Student: How does an antibody grip a surface where greasy side chains sit among polar groups that must give up water to be buried? That is the problem on this target, a GIY-YIG domain-containing protein from Gammaproteobacteria.

The target sequence is: MTEPVIWQLYMVQTAAGALYTGITLDVIRRFRQHQQGTGAKALRGKGPLSLQYSSVVGSRAAASRLEYQVKQLTRGKKLQIIASQPASLADWLTQNG

The starting antibody Fv is: VH: QVQLQESGPGLVKPSETLSLTCTVSGFSVSNHNLHWVRQAPGKGLEWLGVIAPSGYTEYNTPFTSRLTISVDTSKNQFSLKLSSVTAADTAVYYCARMWPKVLDHWGQGTLVTVSS VL: EIVLTQSPDFQSVTPKEKVTITCRASQSISYALHWYQQKPDQSPKLLIKHATTLDSGIPSRFSGSGSGTDFTLTINSLEAEDAATYYCQQNIDLPLTFGQGTKLEIK

Tutor: It has to fit the shape and make up for the lost hydrogen bonds. All structures and binding outcomes here are predictions, with no measurements behind them. Antibody residues are called heavy or light and numbered sequentially along each chain. Each variant is compared with the running best, initially the starting design.

Student: Does light S28N/S30R do anything to binding at all?

Tutor: Yes, it weakens predicted binding. Two small serines in CDR-L1 become an amide and a long cation. Neither the start nor this variant has a reliable placement on the target, so contacts cannot say why.

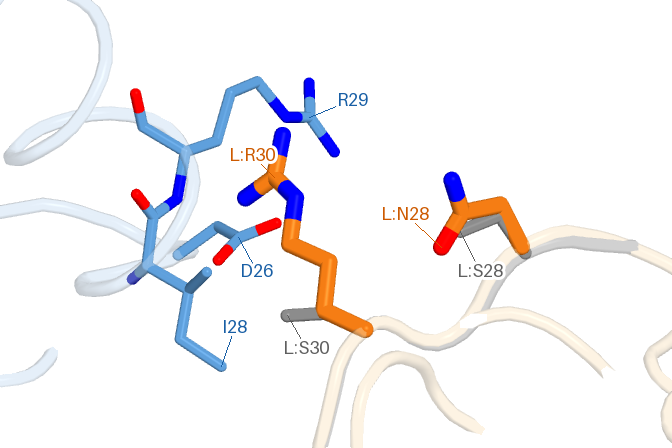
Light S28N/S30R near target Asp26, Ile28 and Arg29, with the old binder laid onto the new pose, old side chains gray, new ones orange and target residues blue. Only one of the repeated predictions is pictured each time, with dashes for its possible hydrogen bonds; the text goes by what most predictions agree on, which may be fewer bonds.

Student: Relative to the running best, is heavy P100L/light Y31F a tighter or a looser binder?

Tutor: Looser, by prediction. CDR-H3 loses proline's backbone constraint and CDR-L1 loses a hydroxyl. The binding geometry is uncertain, and this pair alone cannot separate the two effects.

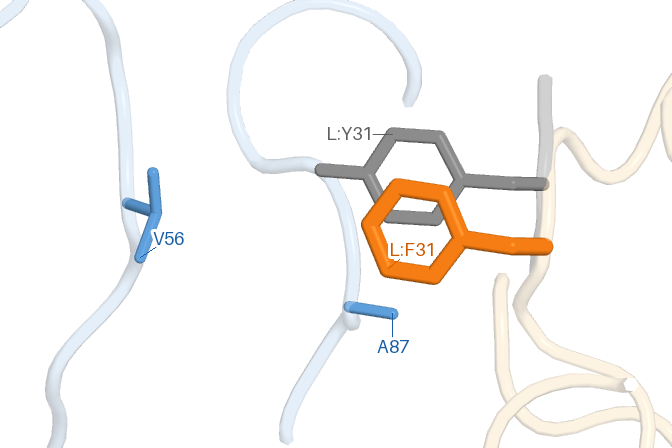
Light Y31F with target Val56 and Ala87.

Student: Would swapping the running best for heavy N33S improve our hit?

Tutor: No, it is a predicted setback. Serine keeps this CDR-H1 position polar but shortens its reach. The amide may matter, though neither model is firm enough to identify a partner.

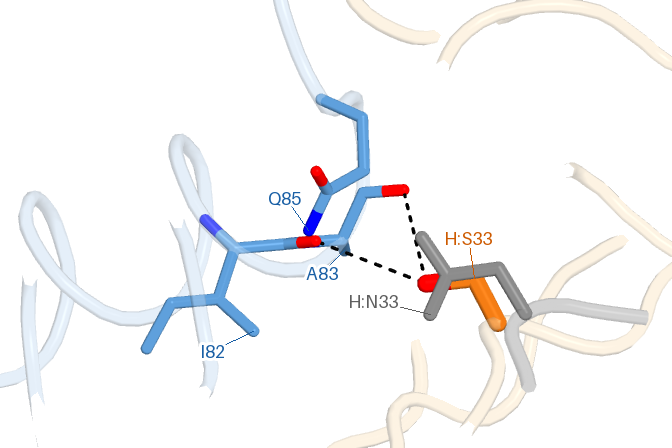
Heavy N33S with target Ile82, Ala83 and Gln85.

Student: Does heavy K101N make the association less stable?

Tutor: Yes, the modelled association is less stable. CDR-H3 gives up a positive charge and a long, flexible hydrogen-bond donor. Either loss could be responsible, but the complex is too uncertain to tell.

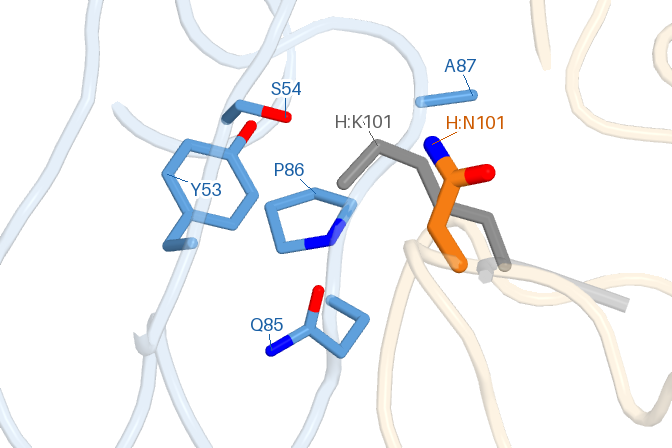
Heavy K101N with target Ser54, Gln85 and Pro86.

Student: Does light A32F have any effect on binding?

Tutor: Yes, it is expected to weaken it. A methyl group in CDR-L1 grows into a bulky aromatic side chain. Crowding is plausible, although no dependable structure shows it.

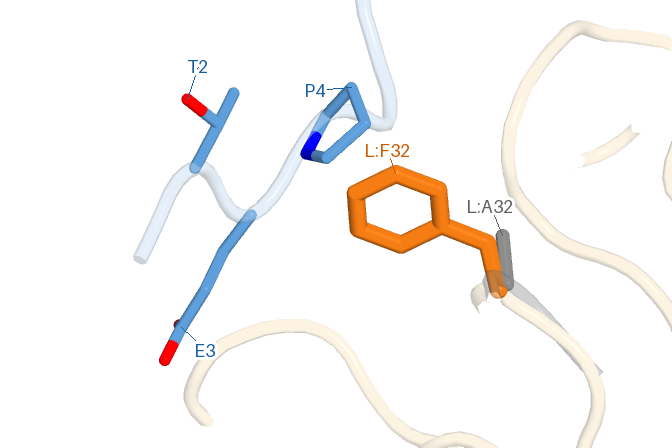
Light A32F near target Thr2, Glu3 and Pro4, with the old binder laid onto the new pose.

Student: Is heavy N33S/light N91G tighter or looser than the running best?

Tutor: Looser in the predictions, again without a settled pose. Glycine removes an amide from CDR-L3 and frees its backbone. Since heavy N33S is unfavorable alone, we cannot assign blame to the glycine.

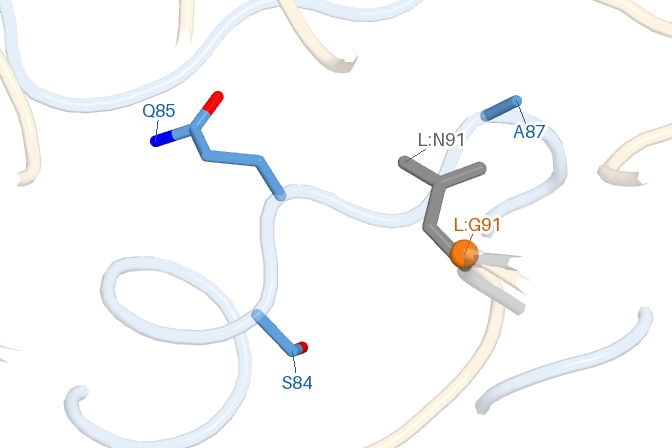
Light N91G with target Ser84, Gln85 and Ala87.

Student: Would moving to light Q27H improve our hit?

Tutor: No, it is predicted to be a lateral change. Glutamine and histidine can both donate and accept hydrogen bonds, which may make them comparable in CDR-L1, but their contacts remain unresolved.

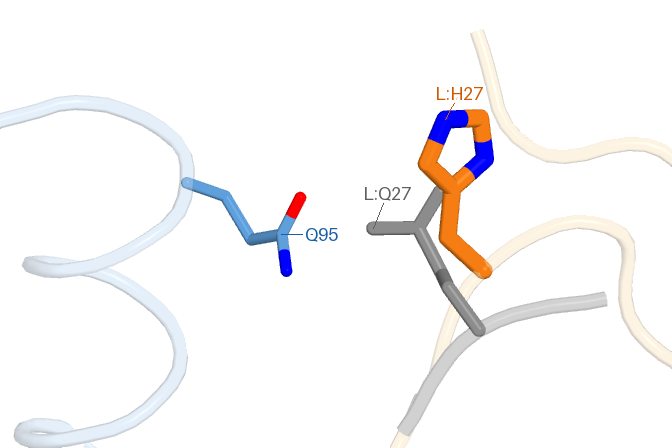
Light Q27H with target Gln95.

Student: Does heavy P100L on its own destabilize the association?

Tutor: Yes, computed stability falls, even without light Y31F. Leucine's branched, greasy bulk may suit this part of CDR-H3 poorly, though there are no trustworthy contacts to check. The start remains the running best.

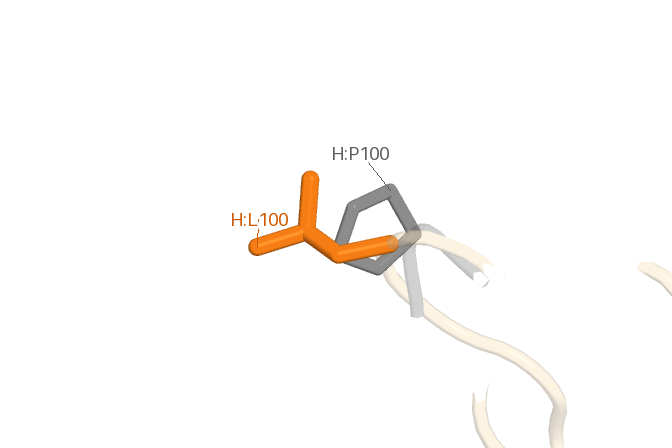
Heavy P100L, with no target residue close enough to draw.

Student: Does heavy Y56Q/light A32F change binding at all?

Tutor: Yes, predicted binding weakens. CDR-H2 loses an aromatic ring while CDR-L1 gains one. The placement is still uncertain, and light A32F already hurts alone, so this says little about heavy Tyr56.

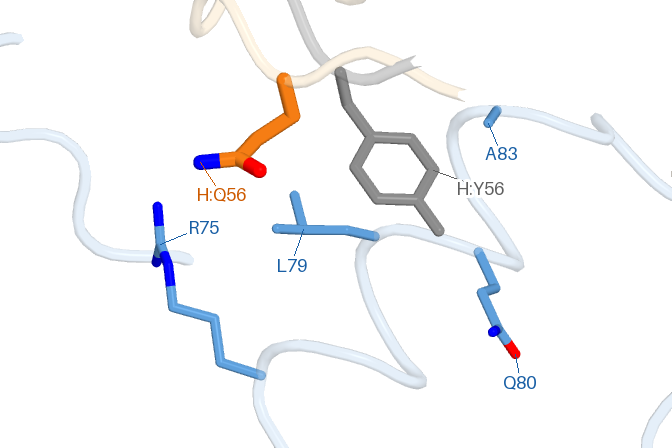
Heavy Y56Q with target Arg75, Leu79, Gln80 and Ala83.

Student: Is light I92Q a tighter or a looser binder than the running best?

Tutor: Far tighter, by prediction, and the antibody now takes a well-defined position. In CDR-L3, light Gln92 lies against target Pro86 and Ser88 and hydrogen-bonds to the backbone of target Ala87 and Ser88. Its own backbone bonds to target Ser84.

Isoleucine's hydrocarbon side chain cannot satisfy the exposed peptide groups of a loop. Glutamine's amide can, while its methylenes still offer packing, which probably explains the gain. This variant becomes the running best.

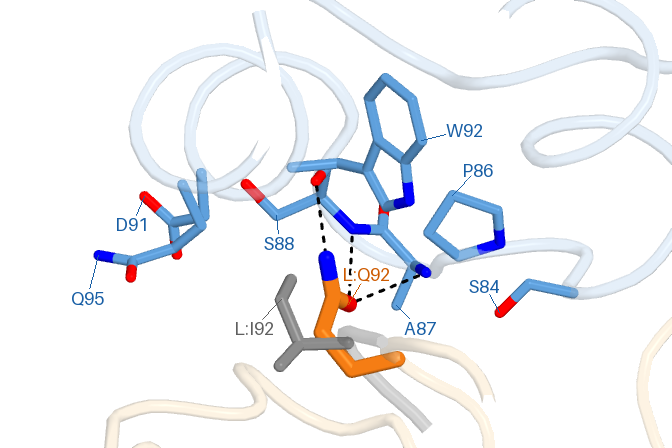
Light I92Q with target Ser84, Pro86, Ala87 and Ser88.

Student: Would adding light I29V/Y31T improve our hit?

Tutor: Yes, it is a predicted improvement, and both CDR-L1 replacements carry forward. Light position 29 has no lasting target contact before or after. Light Tyr31 rests against target Ala87, whereas threonine only grazes it, and the backbone bond from light Gln92 to target Ser84 disappears.

Those losses do not explain a gain. Smaller side chains might let the loop settle better, but neither replacement can take the credit alone.

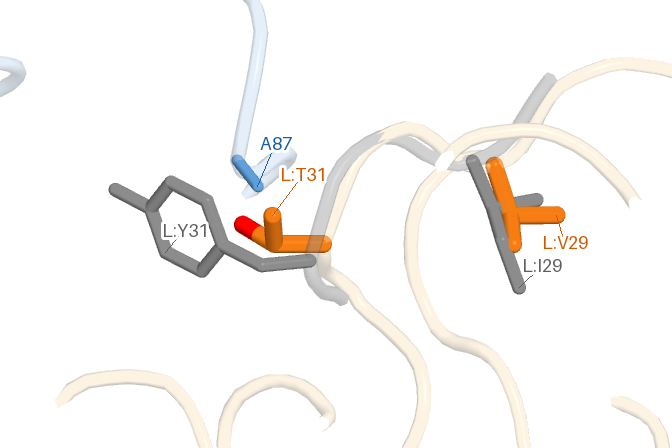
Light I29V/Y31T with target Ala87.

Student: Does light T31S make the association less stable?

Tutor: No, modelled stability is about the same. Serine brushes target Ala87 just as threonine does, suggesting that the extra methyl group contributes little. Light Thr31 stays.

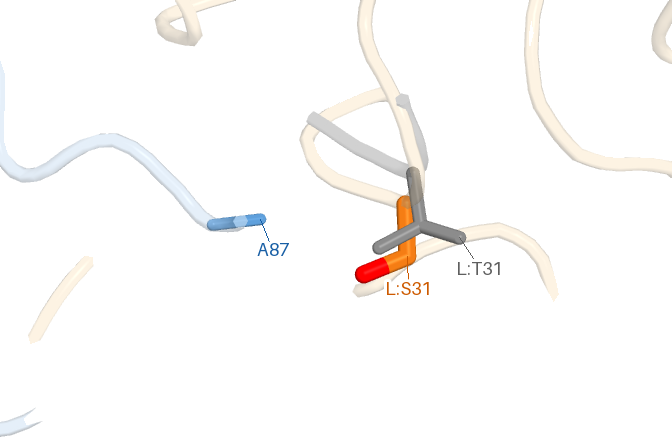
Light T31S with target Ala87.

Student: Does light S28G do anything to binding?

Tutor: Not really, it is neutral in the predictions. Light Ser28 makes only glancing contact with target Asp91 and Gln95, and glycine keeps no regular contact. Those touches seem dispensable, but the running best is unchanged.

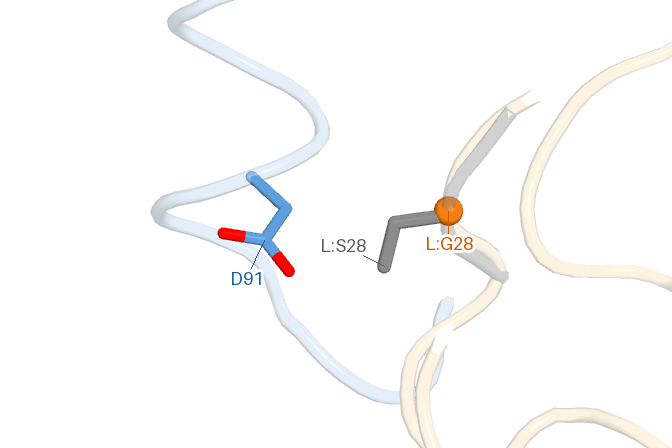
Light S28G with target Asp91.

Student: Relative to the running best, is heavy A52I/W99D tighter or looser?

Tutor: It is predicted to be tighter, and becomes the running best. In CDR-H2, heavy Ala52 has no consistent target contact, while isoleucine nestles against target Leu79, Ile82 and Ala83. A larger aliphatic side chain suits that hydrophobic helix face, although heavy Tyr56 loses its packing against target Ala83.

In CDR-H3, neither tryptophan nor aspartate at heavy position 99 steadily engages the target. The new packing is the tempting explanation, but trading a large ring for a charge could affect the loop, and no variant separates the two.

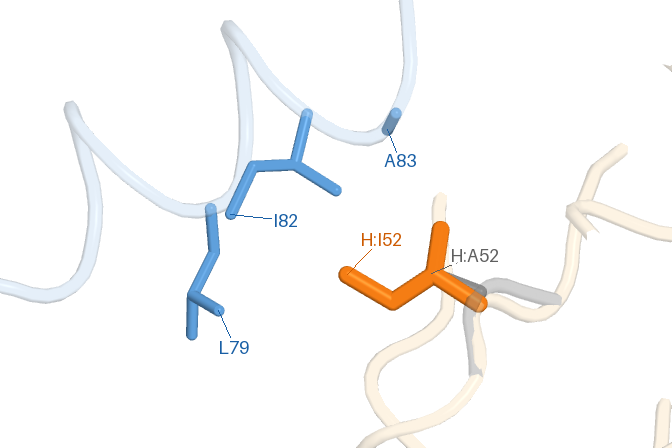
Heavy A52I with target Leu79, Ile82 and Ala83.

Student: Would swapping the running best for heavy E58R/P100G give a better hit?

Tutor: No, the computed result is a sideways step. In CDR-H2, heavy Glu58 skims target Gln80 and Ala83, while arginine lies against Gln80. Glycine loses heavy Pro100's faint contact with target Gln85. Heavy Tyr56 regains its packing against target Ala83, and light Gln92 its backbone bond to target Ser84. The added contacts bring no evident benefit, and neither replacement is kept.

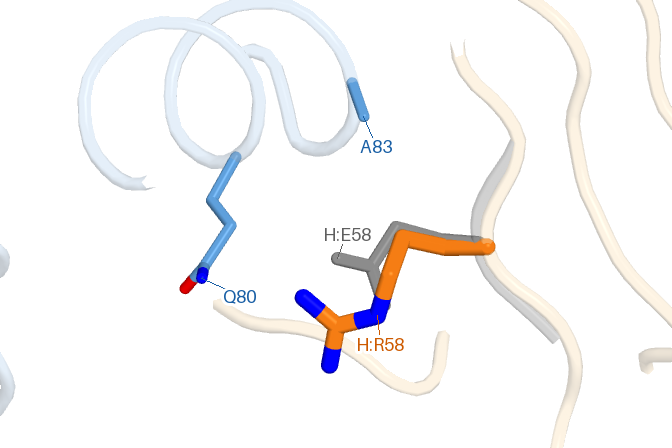
Heavy E58R with target Gln80 and Ala83.

Student: Does heavy S54L destabilize the complex?

Tutor: No, expected stability hardly moves. Serine in CDR-H2 just reaches target Gln13 and Leu79, whereas leucine presses against target Gln13 and Gly17. These partners offer little hydrophobic surface, which may be why a greasy side chain earns nothing. Heavy Ser54 stays.

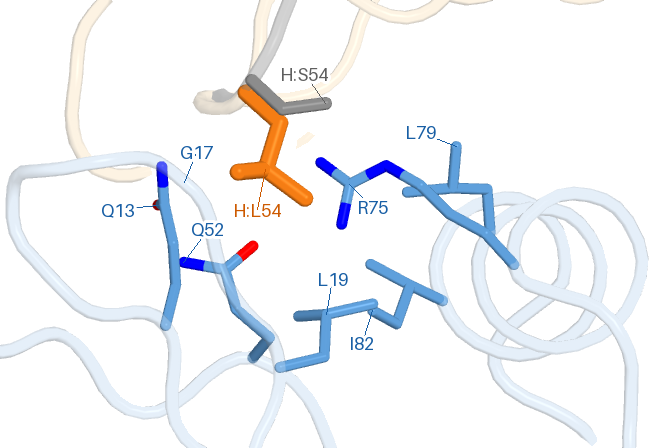
Heavy S54L with target Gln13, Gly17 and Leu79.

Student: Does heavy P100G alone affect binding at all?

Tutor: Not really, predicted binding holds level. The slight contact with target Gln85 goes, as does the packing of light Gln92 against target Ser88. Proline's rigidity appears unnecessary in this design, though glycine offers no reason to switch.

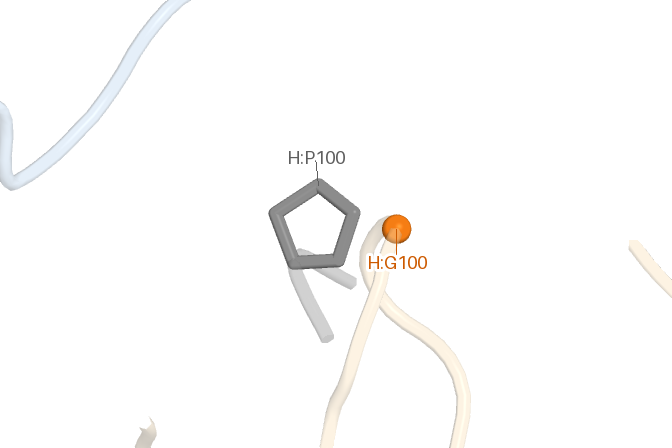
Heavy P100G, with no target residue near enough to show.

Student: Is heavy P100Q a tighter or a looser binder?

Tutor: Neither; its predicted affinity about matches the running best, which stays. Glutamine also gives up proline's brush with target Gln85 and finds no steady partner, so this position seems to contribute little directly. Leucine's poorer showing comes in the starting design, and may reflect either its chemistry or that different background.

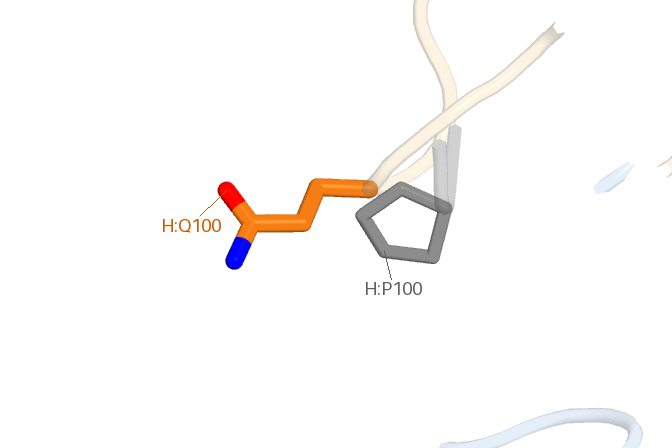
Heavy P100Q, with no target residue within drawing range.

Student: Which design ranks best overall?

Tutor: The one combining heavy A52I/W99D with light I29V/Y31T/I92Q. It is predicted to bind far better than the start, with a confidently modelled interface.

Its sequence is: VH: QVQLQESGPGLVKPSETLSLTCTVSGFSVSNHNLHWVRQAPGKGLEWLGVIIPSGYTEYNTPFTSRLTISVDTSKNQFSLKLSSVTAADTAVYYCARMDPKVLDHWGQGTLVTVSS VL: EIVLTQSPDFQSVTPKEKVTITCRASQSVSTALHWYQQKPDQSPKLLIKHATTLDSGIPSRFSGSGSGTDFTLTINSLEAEDAATYYCQQNQDLPLTFGQGTKLEIK

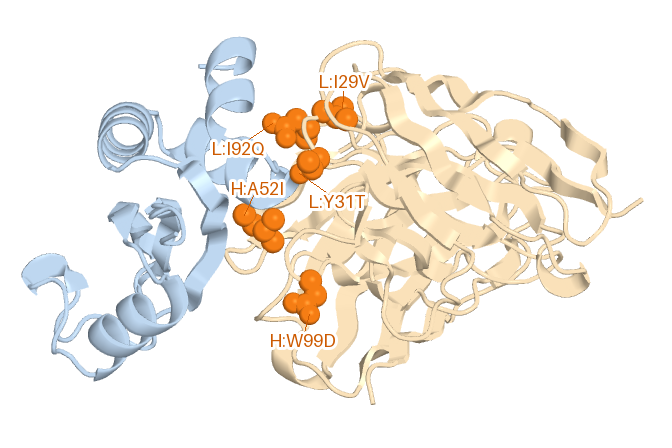
The whole final complex, with the target pale blue, the binder pale orange and side chains that differ from the start as orange spheres.

Student: What does this target want from a binder?

Tutor: The predictions favor hydrogen-bond partners along target Ser84 to Ser88, especially for the backbone. The clearest case is glutamine over isoleucine at light position 92. Beside it, light Asn91 bonds to target Ser84 and Gln85, and light Asp93 to target Ser84, Trp92 and Asn96. Light Gln27 bonds to target Gln95.

Heavy Lys101 reaches the backbone of target Ser54 and Pro86 and also bonds to Gln85, while heavy Asn33 bonds to the backbone of target Ile82 and Ala83. Shortening either is unfavorable in the starting design, which suggests that they need reach as well as polarity.

The predictions also favor nonpolar cover for the neighboring helix: heavy Ile52 against target Leu79, Ile82 and Ala83, heavy Tyr56 against target Leu79, and light Leu94 against target Ala83 and Ser84. Heavy Met98 adds packing at target Gln85. Small side chains do well at light positions 29 and 31.

They argue against phenylalanine at light position 32, leucine at heavy position 100 and the light S28N/S30R pair, at least in the starting background. Extra packing at heavy positions 54 and 58 comes with no clear gain. What they favor is polar side chains that reach the target's loop backbone, with hydrophobic bulk placed where the target is itself hydrophobic.